# Nanobody variants against an Actinomycetota polyketide cyclase

Target polyketide cyclase (possibly one domain of the protein): MGTVRRFGFIECDADTVWAFVGAPERLHEWFPITSCRVEGNKRWIVLAAGITFEEDIVTLDHDLRRFQYKIVNNPLITFHLGTVDVIPDGPNRCLLMYSTDMEPEVLALPIGGAAGVGIAKVKEMFDRK

Starting nanobody (numbered sequentially along the chain): EVQLVESGGGLVQPGGSLTLSCAASGFIFSINDMAWYRQAPGKKRELVAGVFHDGTTIYMDSVKGRFTISRDNAKNSVYLQMNSLRAEDTAVYYCAAGDTTRYGRSTVYWGQGTLVTVSS

In silico complex, binder last:
């Protein structure tokens, strides 16, 4: 079991940040992927070189500001759970956290790198002066 | 219909080598990810090695450095080169494939398996 976690403080209120990162169909706007599409509780993402993953949306909890998803129906991935949390830190700041638990463990680190890039993008978009 | 046919299993001595092949048909091979699994008697089926359609490979720790997975898109085939075989590698080896279309159904297909026995 591989596990990675990335996080960053966003100088913006939790609800504004959650409205963006808690929309599963908007992942390509901040995560380094080519495209994504959502239908019901399913999401399809397309990476560079055309690699495609099918995902189940497992948790979308607007009270907790938690989104969880898992990759399904891939012969190389035996377990996966991705978790996105937005945690308030006062009225004008929040913590964005992105975690991945995965088998095979070798795939967890690249996802951690991509999550770090995504968090930096969210920070760029939402940090206000 | 998707078909995966494994071949190349057999009896081999410890330290020996064997090459498994999996011939695939019934889907667009070049856009699908492929894997080898194995199942020893009394154990659950486990991933051994995989190759994404872009050629990126992964290996479980138990086989890293000894096994090499490869694919040949022109022949619709995936291979597993097994070197330095050990008694614990004795298992039925299965080919697995993901048939994922851009907006279509997704599923994992399995072959019938080929037996590898590592014994003196």
């Amino acid at each position: 079991m591989g596990t990675v976690r990335r996080f960053g403080f966003i100088e913006c209120d939790a609800d504004t940040v959650w409205a963006f990162v808690g929309a599963p169909e908007r992942l390509h706007e901040w995560f380094p992927i080519t495209s994504c599409r959502v239908e019901g509780n399913k999401r399809w993402i397309v990476l560079a070189a055309g690699i495609t993953f099918e995902e189940d949306i497992v948790t979308l909890d607007h009270d907790l500001r938690r989104f969880q998803y898992k990759i399904v129906n891939n012969p190389l991935i035996t377990f996966h759970l991705g978790t996105v949390d937005v945690i308030p830190d006062g009225p004008n700041r929040c913590l964005l956290m992105y975690s991945t638990d995965m088998e095979p463990e070798v795939l967890a680190l690249p996802i951690g790198g991509a999550a770090g890039v995504g968090i930096a993008k969210v920070k760029e978009m939402f940090d206000r002066k | 219909e998707v078909q995966l046919v494994e071949s190349g299993g057999g009896l081999v001595q410890p330290g020996g080598s064997l090459t498994l092949s999996c011939a695939a048909s019934g889907f667009i091979f070049s856009i699908n990810d492929m894997a080898w699994y194995r199942q020893a008697p009394g154990k659950k089926r486990e991933l051994v090695a995989g190759v994404f359609h872009d050629g990126t490979t992964i290996y479980m720790d138990s086989v890293k450095g000894r096994f090499t997975i490869s694919r040949d898109n022109a022949k619709n085939s995936v291979y597993l080169q097994m070197n330095s075989l050990r008694a614990e590698d004795t298992a039925v080896y299965y080919c697995a494939a993901g048939d994922t279309t851009r907006y279509g159904r997704s599923t994992v297909y399995w072959g019938q398996g080929t037996l590898v026995t590592v014994s003196s």

All structures and effects on binding here are computed predictions, presumably reasonable but not measured.

## The CDR2 contact patch

The first candidate changes His53 to Ser in the nanobody's CDR2 and is predicted to boost binding. Histidine lies against target Ile51, whereas serine only grazes Gly50 and Ile51, and binder Asp54 gains a contact with target Ala49. The smaller side chain may let the loop settle more comfortably. This candidate becomes the incumbent, the design on which further substitutions are made.

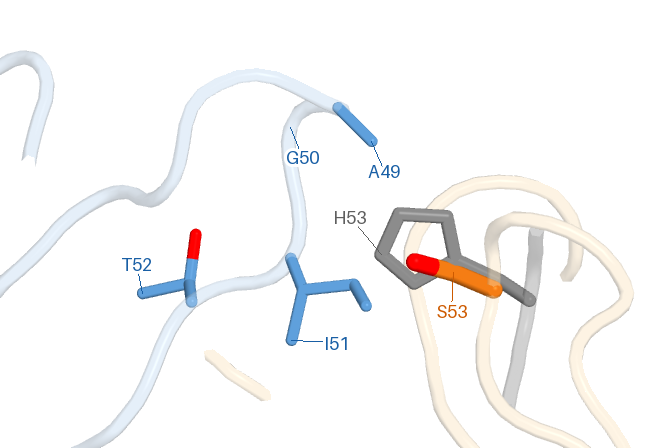
His53 to Ser beside target Ala49, Gly50, Ile51 and Thr52, with the old side chain gray, the new one orange and target residues blue. Only one of the repeated predictions is pictured each time, with dashes for its possible hydrogen bonds; some don't hold up in repeat predictions, and the text doesn't count them.

Changing Phe52 to Thr in CDR2 is computed to be strongly unfavorable. The phenyl ring rests on a hydrophobic patch formed by target Ile51, Phe53, Leu76 and Leu107. With threonine, no reliable complex is predicted, probably because a short, polar side chain cannot cover that patch.

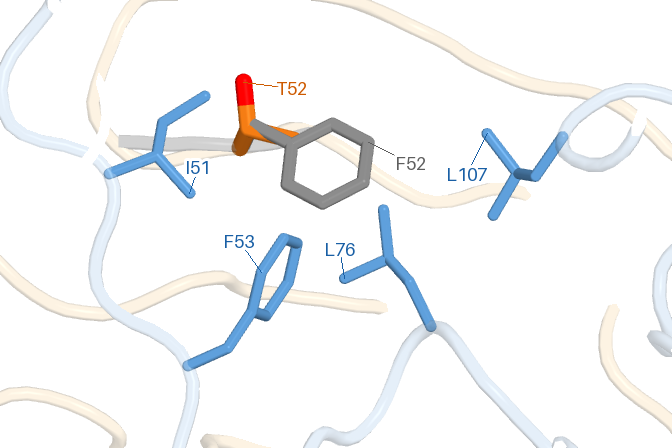
Phe52 to Thr, overlaid on the incumbent's pose, with target Ile51, Phe53, Leu76 and Leu107.

Gly50 to Asp, also in CDR2, is expected to give a much weaker binder. The binder's glycine lies just within reach of target Leu76, and the aspartate variant cannot be placed with confidence. A carboxylate here would plausibly be both crowded and shielded from water.

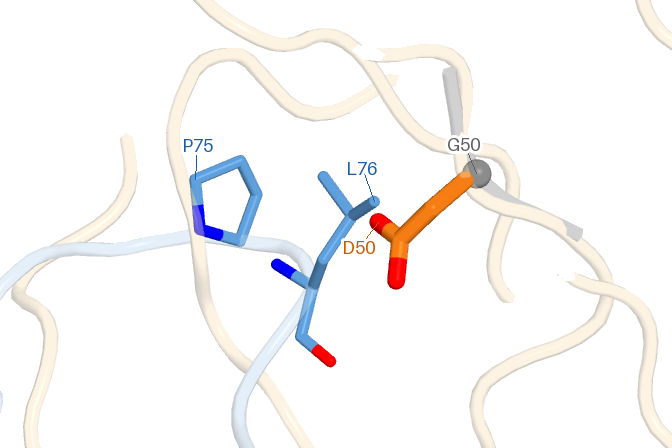
Binder Gly50 to Asp, overlaid on the incumbent's pose, near target Pro75 and Leu76.

Substituting Ser53 to Tyr is predicted to diminish binding sharply. Serine's light contact with target Gly50 and Ile51 gives way to an uncertain binding mode. Together with the histidine comparison, this suggests that the position has little room for a ring, and Ser53 stays.

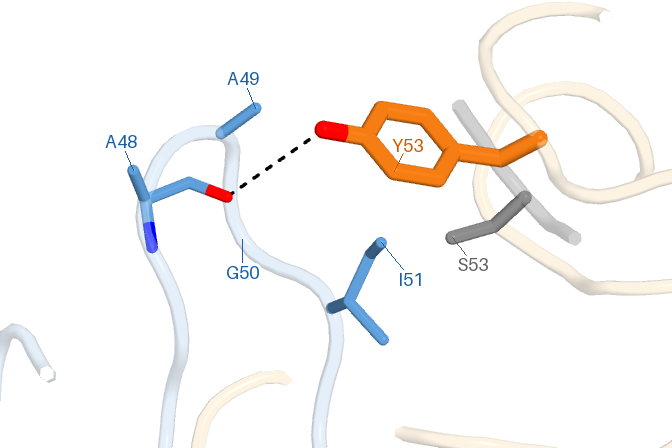
Ser53 to Tyr alongside target Ala48, Ala49, Gly50 and Ile51.

## The base of CDR3

In CDR3, Gly98 to Trp is predicted to be highly deleterious. Glycine only skims target Asn73 and Pro75, and with tryptophan the nanobody has no well-defined position on the target. The indole is probably too large for the space beside this target loop.

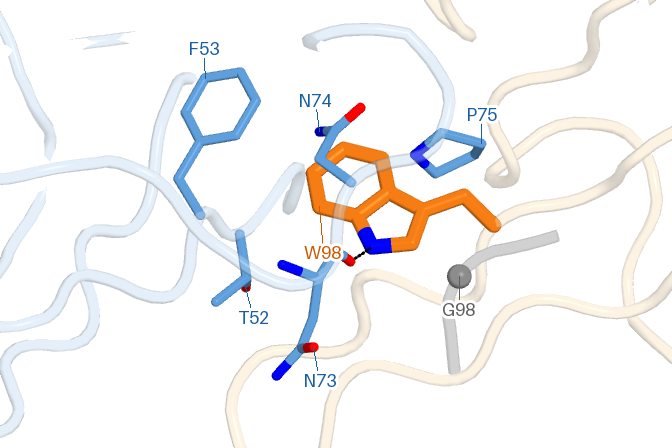
Gly98 to Trp with target Thr52, Phe53, Asn73, Asn74 and Pro75.

A candidate carrying Ala97 to Pro is expected to be a far weaker binder. Alanine makes only marginal contact with target Pro75, so losing that contact hardly explains why the variant lacks a credible pose. Proline restricts the backbone and removes an amide hydrogen, which could distort the base of CDR3.

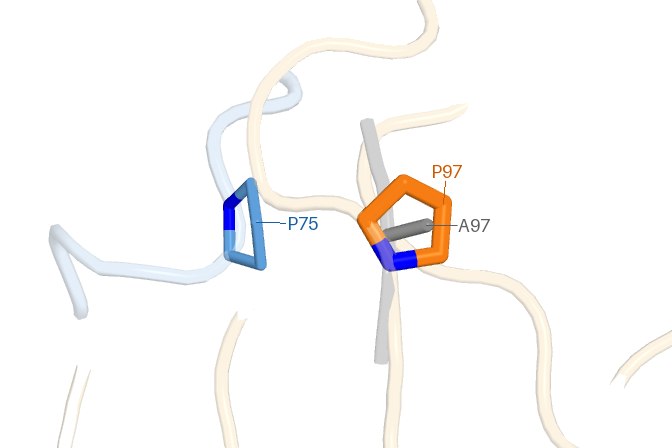
Ala97 to Pro, overlaid on the incumbent's pose, next to target Pro75.

## CDR2 and CDR3 around the target's strands

Pairing Phe52 to Trp with Ser53 to Asp in CDR2 is computed to be very unfavorable. The pair enlarges the ring on the target's hydrophobic patch and adds a charge near target Gly50 and Ile51, and no dependable complex emerges. Either substitution could be responsible, and neither is kept.

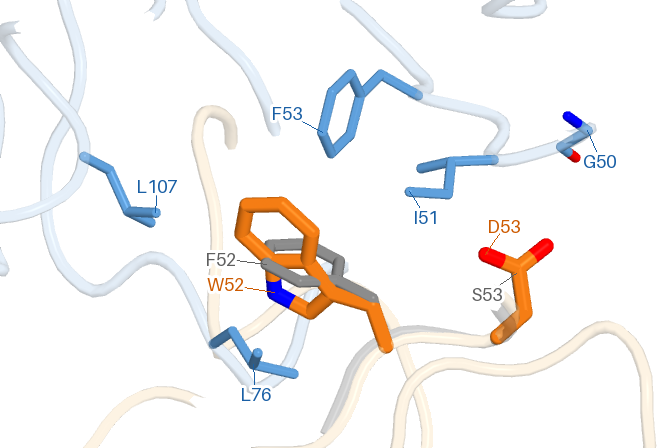
Phe52 to Trp and Ser53 to Asp, overlaid on the incumbent's pose, with target Gly50, Ile51, Phe53, Leu76 and Leu107.

Asp54 to Ile is predicted to diminish binding greatly. Aspartate sits against target Ala49 and Ile51, yet isoleucine leaves the docking unresolved despite those nonpolar neighbors. The contacts do not explain this, though aspartate may support the CDR2 turn better than a branched hydrophobic residue.

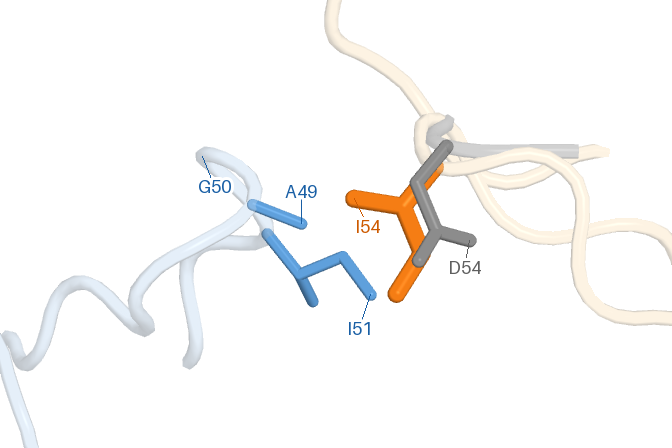
Asp54 to Ile, overlaid on the incumbent's pose, beside target Ala49, Gly50 and Ile51.

Together, Ser53 to Gly in CDR2 and Ala96 to Val in CDR3 are predicted to be neutral. Gly53 keeps no consistent target contact, while Val96 meets target Pro75 more fully than alanine does. Binder Arg102 and Tyr103 gain contacts with target Val46 and Arg37, respectively, and the backbone of binder Gly104 hydrogen-bonds to target Trp44. However, binder Ser106 loses its backbone hydrogen bond to target Asn73, and binder Val108 leaves Pro75. Gains and losses appear to cancel, and the incumbent stays.

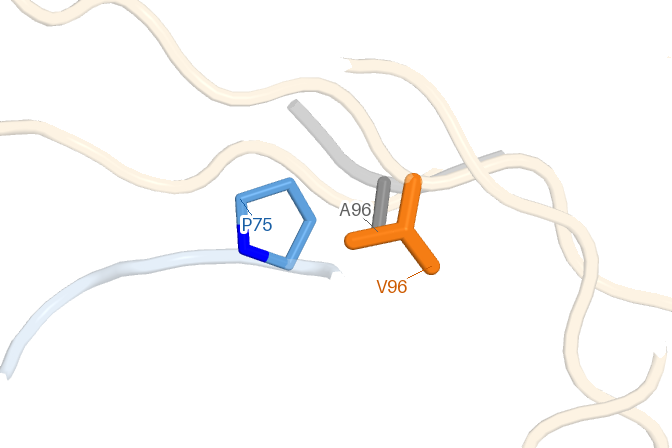
Ala96 to Val next to target Pro75.

Combining Thr100 to Ile with Tyr103 to Arg in CDR3 is predicted to be beneficial. Isoleucine rests against target Thr52, which threonine only brushes. Tyrosine lightly touches target Glu39 and Trp44, whereas arginine comes close to target Arg37, a potentially repulsive pairing. Better packing may outweigh that cost, or nearby Glu39 may offset the charge, but neither substitution is tested alone. Both pass into the new incumbent.

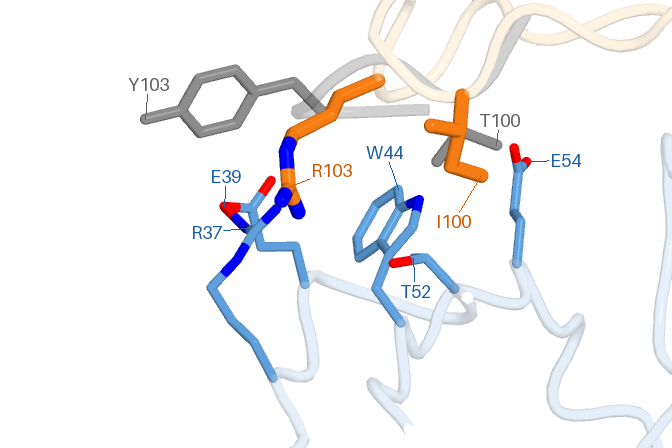
Thr100 to Ile and Tyr103 to Arg with target Arg37, Glu39, Trp44, Thr52 and Glu54.

## CDR1 and the hydrophobic patch

With Asp33 to Phe in CDR1 and Phe52 to Ile in CDR2, the nanobody is expected to be a much weaker binder. Asp33 hydrogen-bonds to target Asn74 and lies against Pro75 and Leu76, while the variant has no trustworthy pose. Phenylalanine cannot make that bond, and isoleucine lacks a broad face for the hydrophobic patch, so either change may contribute.

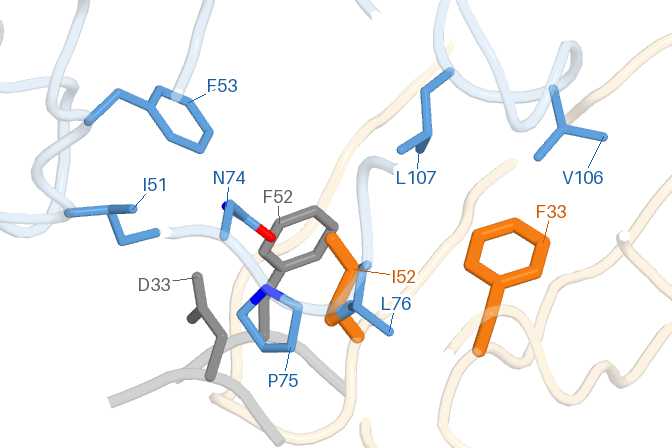
Asp33 to Phe and Phe52 to Ile among target Ile51, Phe53, Asn74, Pro75, Leu76 and Leu107.

Phe52 to Tyr is predicted to be severely deleterious. It adds only a hydroxyl, yet the ring's fit against target Ile51, Phe53, Leu76 and Leu107 is no longer reliably modelled. The site may be too snug and nonpolar for the extra group.

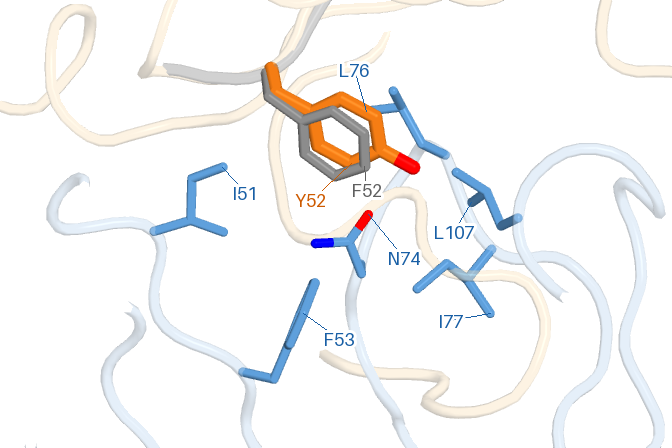
Phe52 to Tyr, overlaid on the incumbent's pose, with target Ile51, Phe53, Asn74, Leu76, Ile77 and Leu107.

Changing Asp54 to Met is computed to be highly unfavorable. No convincing arrangement replaces aspartate's contacts with target Ala49 and Ile51. Since flexible methionine fares like isoleucine, branching alone is an unlikely cause, and the loop may need a short, polar or charged residue here.

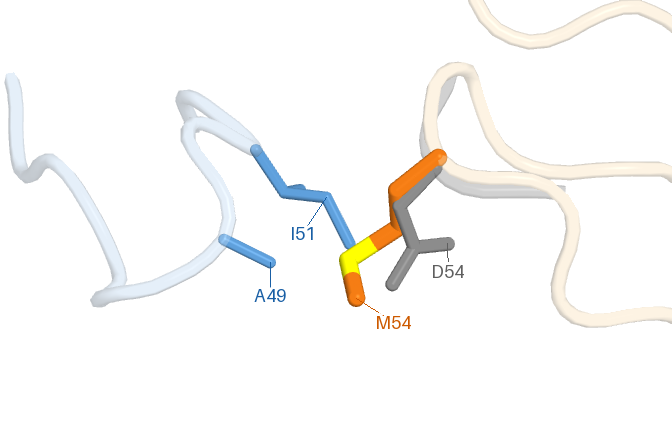
Asp54 to Met, overlaid on the incumbent's pose, near target Ala49 and Ile51.

## Around the target's Asn73–Leu76 loop

In CDR3, Ser106 to Tyr is predicted to diminish binding steeply. Serine hydrogen-bonds to target Glu54 and, through its backbone, to target Asn73. The tyrosine variant's placement is uncertain, perhaps because its ring crowds the site and holds the hydroxyl too far out.

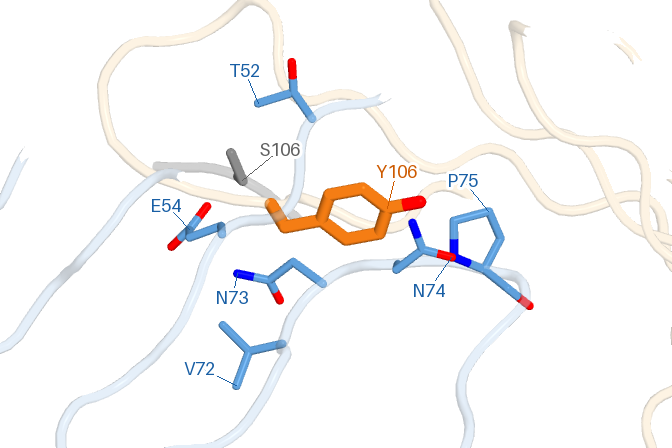
Ser106 to Tyr, overlaid on the incumbent's pose, with target Thr52, Glu54 and Val72 through Pro75.

Ala35 to Val in CDR1, together with Ser106 to Thr, is computed to be strongly unfavorable. Alanine sits against target Pro75 and serine bonds to Glu54 and Asn73, but the variant yields no clear complex. Both substitutions add a branch close to the backbone, so crowding at either position is plausible.

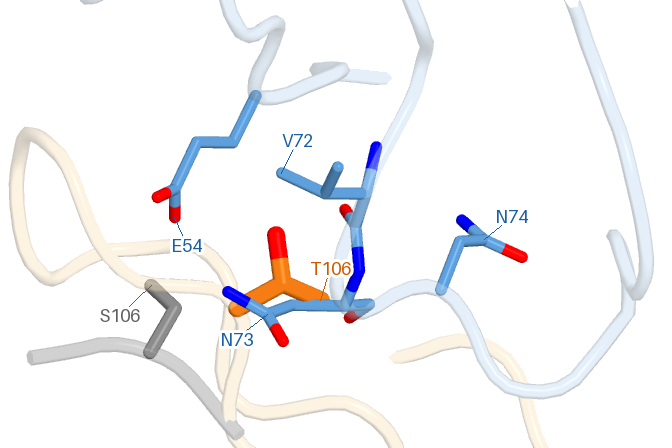
Ser106 to Thr, overlaid on the incumbent's pose, with target Glu54, Val72, Asn73 and Asn74.

The candidate with Gly98 to Asn in CDR3 is expected to be a stronger binder. Where glycine scarcely reaches target Asn73 and Pro75, asparagine settles against the proline ring. A modest side chain seems to fill a space that cannot hold tryptophan. This candidate becomes the incumbent.

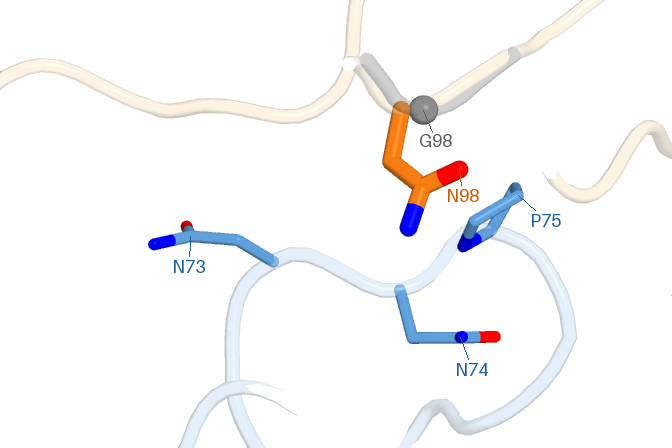
Gly98 to Asn beside target Asn73, Asn74 and Pro75.

Back in CDR2, Phe52 to Met is predicted to be strongly deleterious. Phenylalanine spans target Ile51, Phe53, Leu76 and Leu107, whereas methionine leaves the binding mode in doubt. Hydrophobicity alone appears insufficient without the ring's flat, rigid shape.

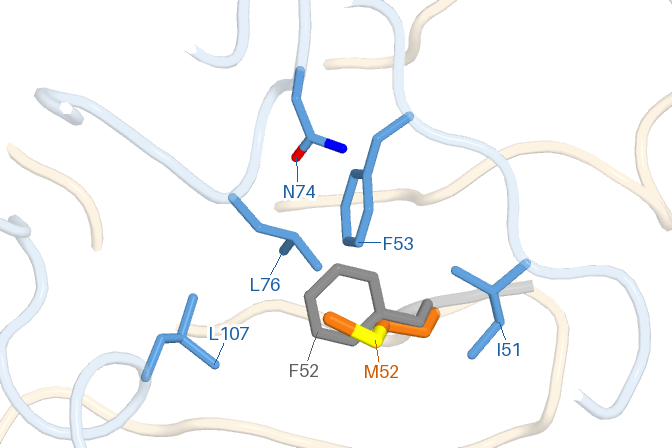
Phe52 to Met among target Ile51, Phe53, Asn74, Leu76 and Leu107.

Val108 to Leu in CDR3 is predicted to leave binding about unchanged. Both side chains lie against target Asn73, Asn74 and Pro75, so the extra carbon apparently adds little. The incumbent keeps valine.

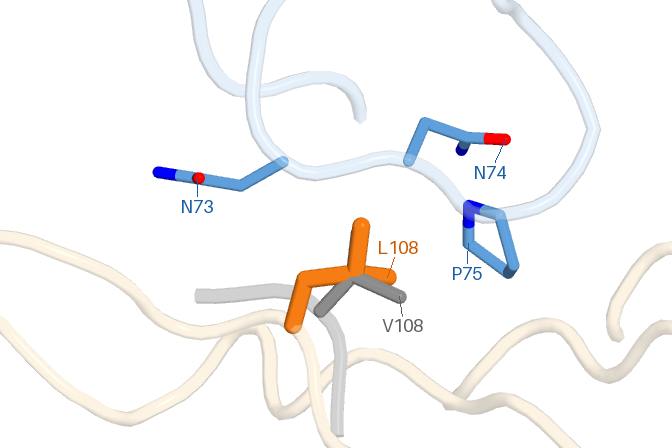
Val108 to Leu with target Asn73, Asn74 and Pro75.

## The whole interface

The best design carries His53 to Ser, Gly98 to Asn, Thr100 to Ile and Tyr103 to Arg. It is expected to be a much stronger binder than the starting nanobody, and its interface is modelled with confidence.

Final nanobody: EVQLVESGGGLVQPGGSLTLSCAASGFIFSINDMAWYRQAPGKKRELVAGVFSDGTTIYMDSVKGRFTISRDNAKNSVYLQMNSLRAEDTAVYYCAANDITRRGRSTVYWGQGTLVTVSS

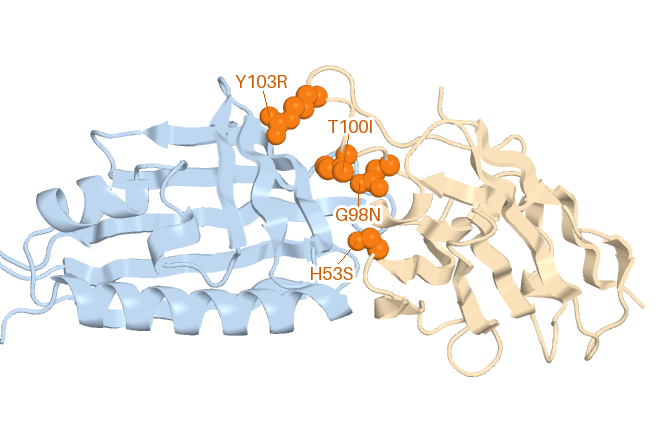
The final complex, with the target pale blue, the binder pale orange and side chains that differ from the start as orange spheres.

The predictions favor phenylalanine at binder position 52, covering target Ile51, Phe53, Leu76 and Leu107, with binder Ile58 extending the hydrophobic contact. Next to it, they favor a small residue such as serine at 53 and aspartate at 54.

Around target Pro75, the preferred design fits Asp33, Ala35, Asn98 and Val108, with leucine also tolerated at 108. Hydrogen bonds link binder Asp33 to target Asn74, binder Tyr37 to the Pro75 backbone, and binder Ser106 to target Glu54 and Asn73. Binder Ile100 and Arg103 are favored as a pair: in the final model, isoleucine contacts target Thr52, and arginine forms a salt bridge with target Glu39 while remaining near Arg37.

The predictions argue against replacing binder Phe52, even conservatively, and against large aromatics at 53, 98 or 106, hydrophobic replacements at 54, aspartate at 50 and proline at 97.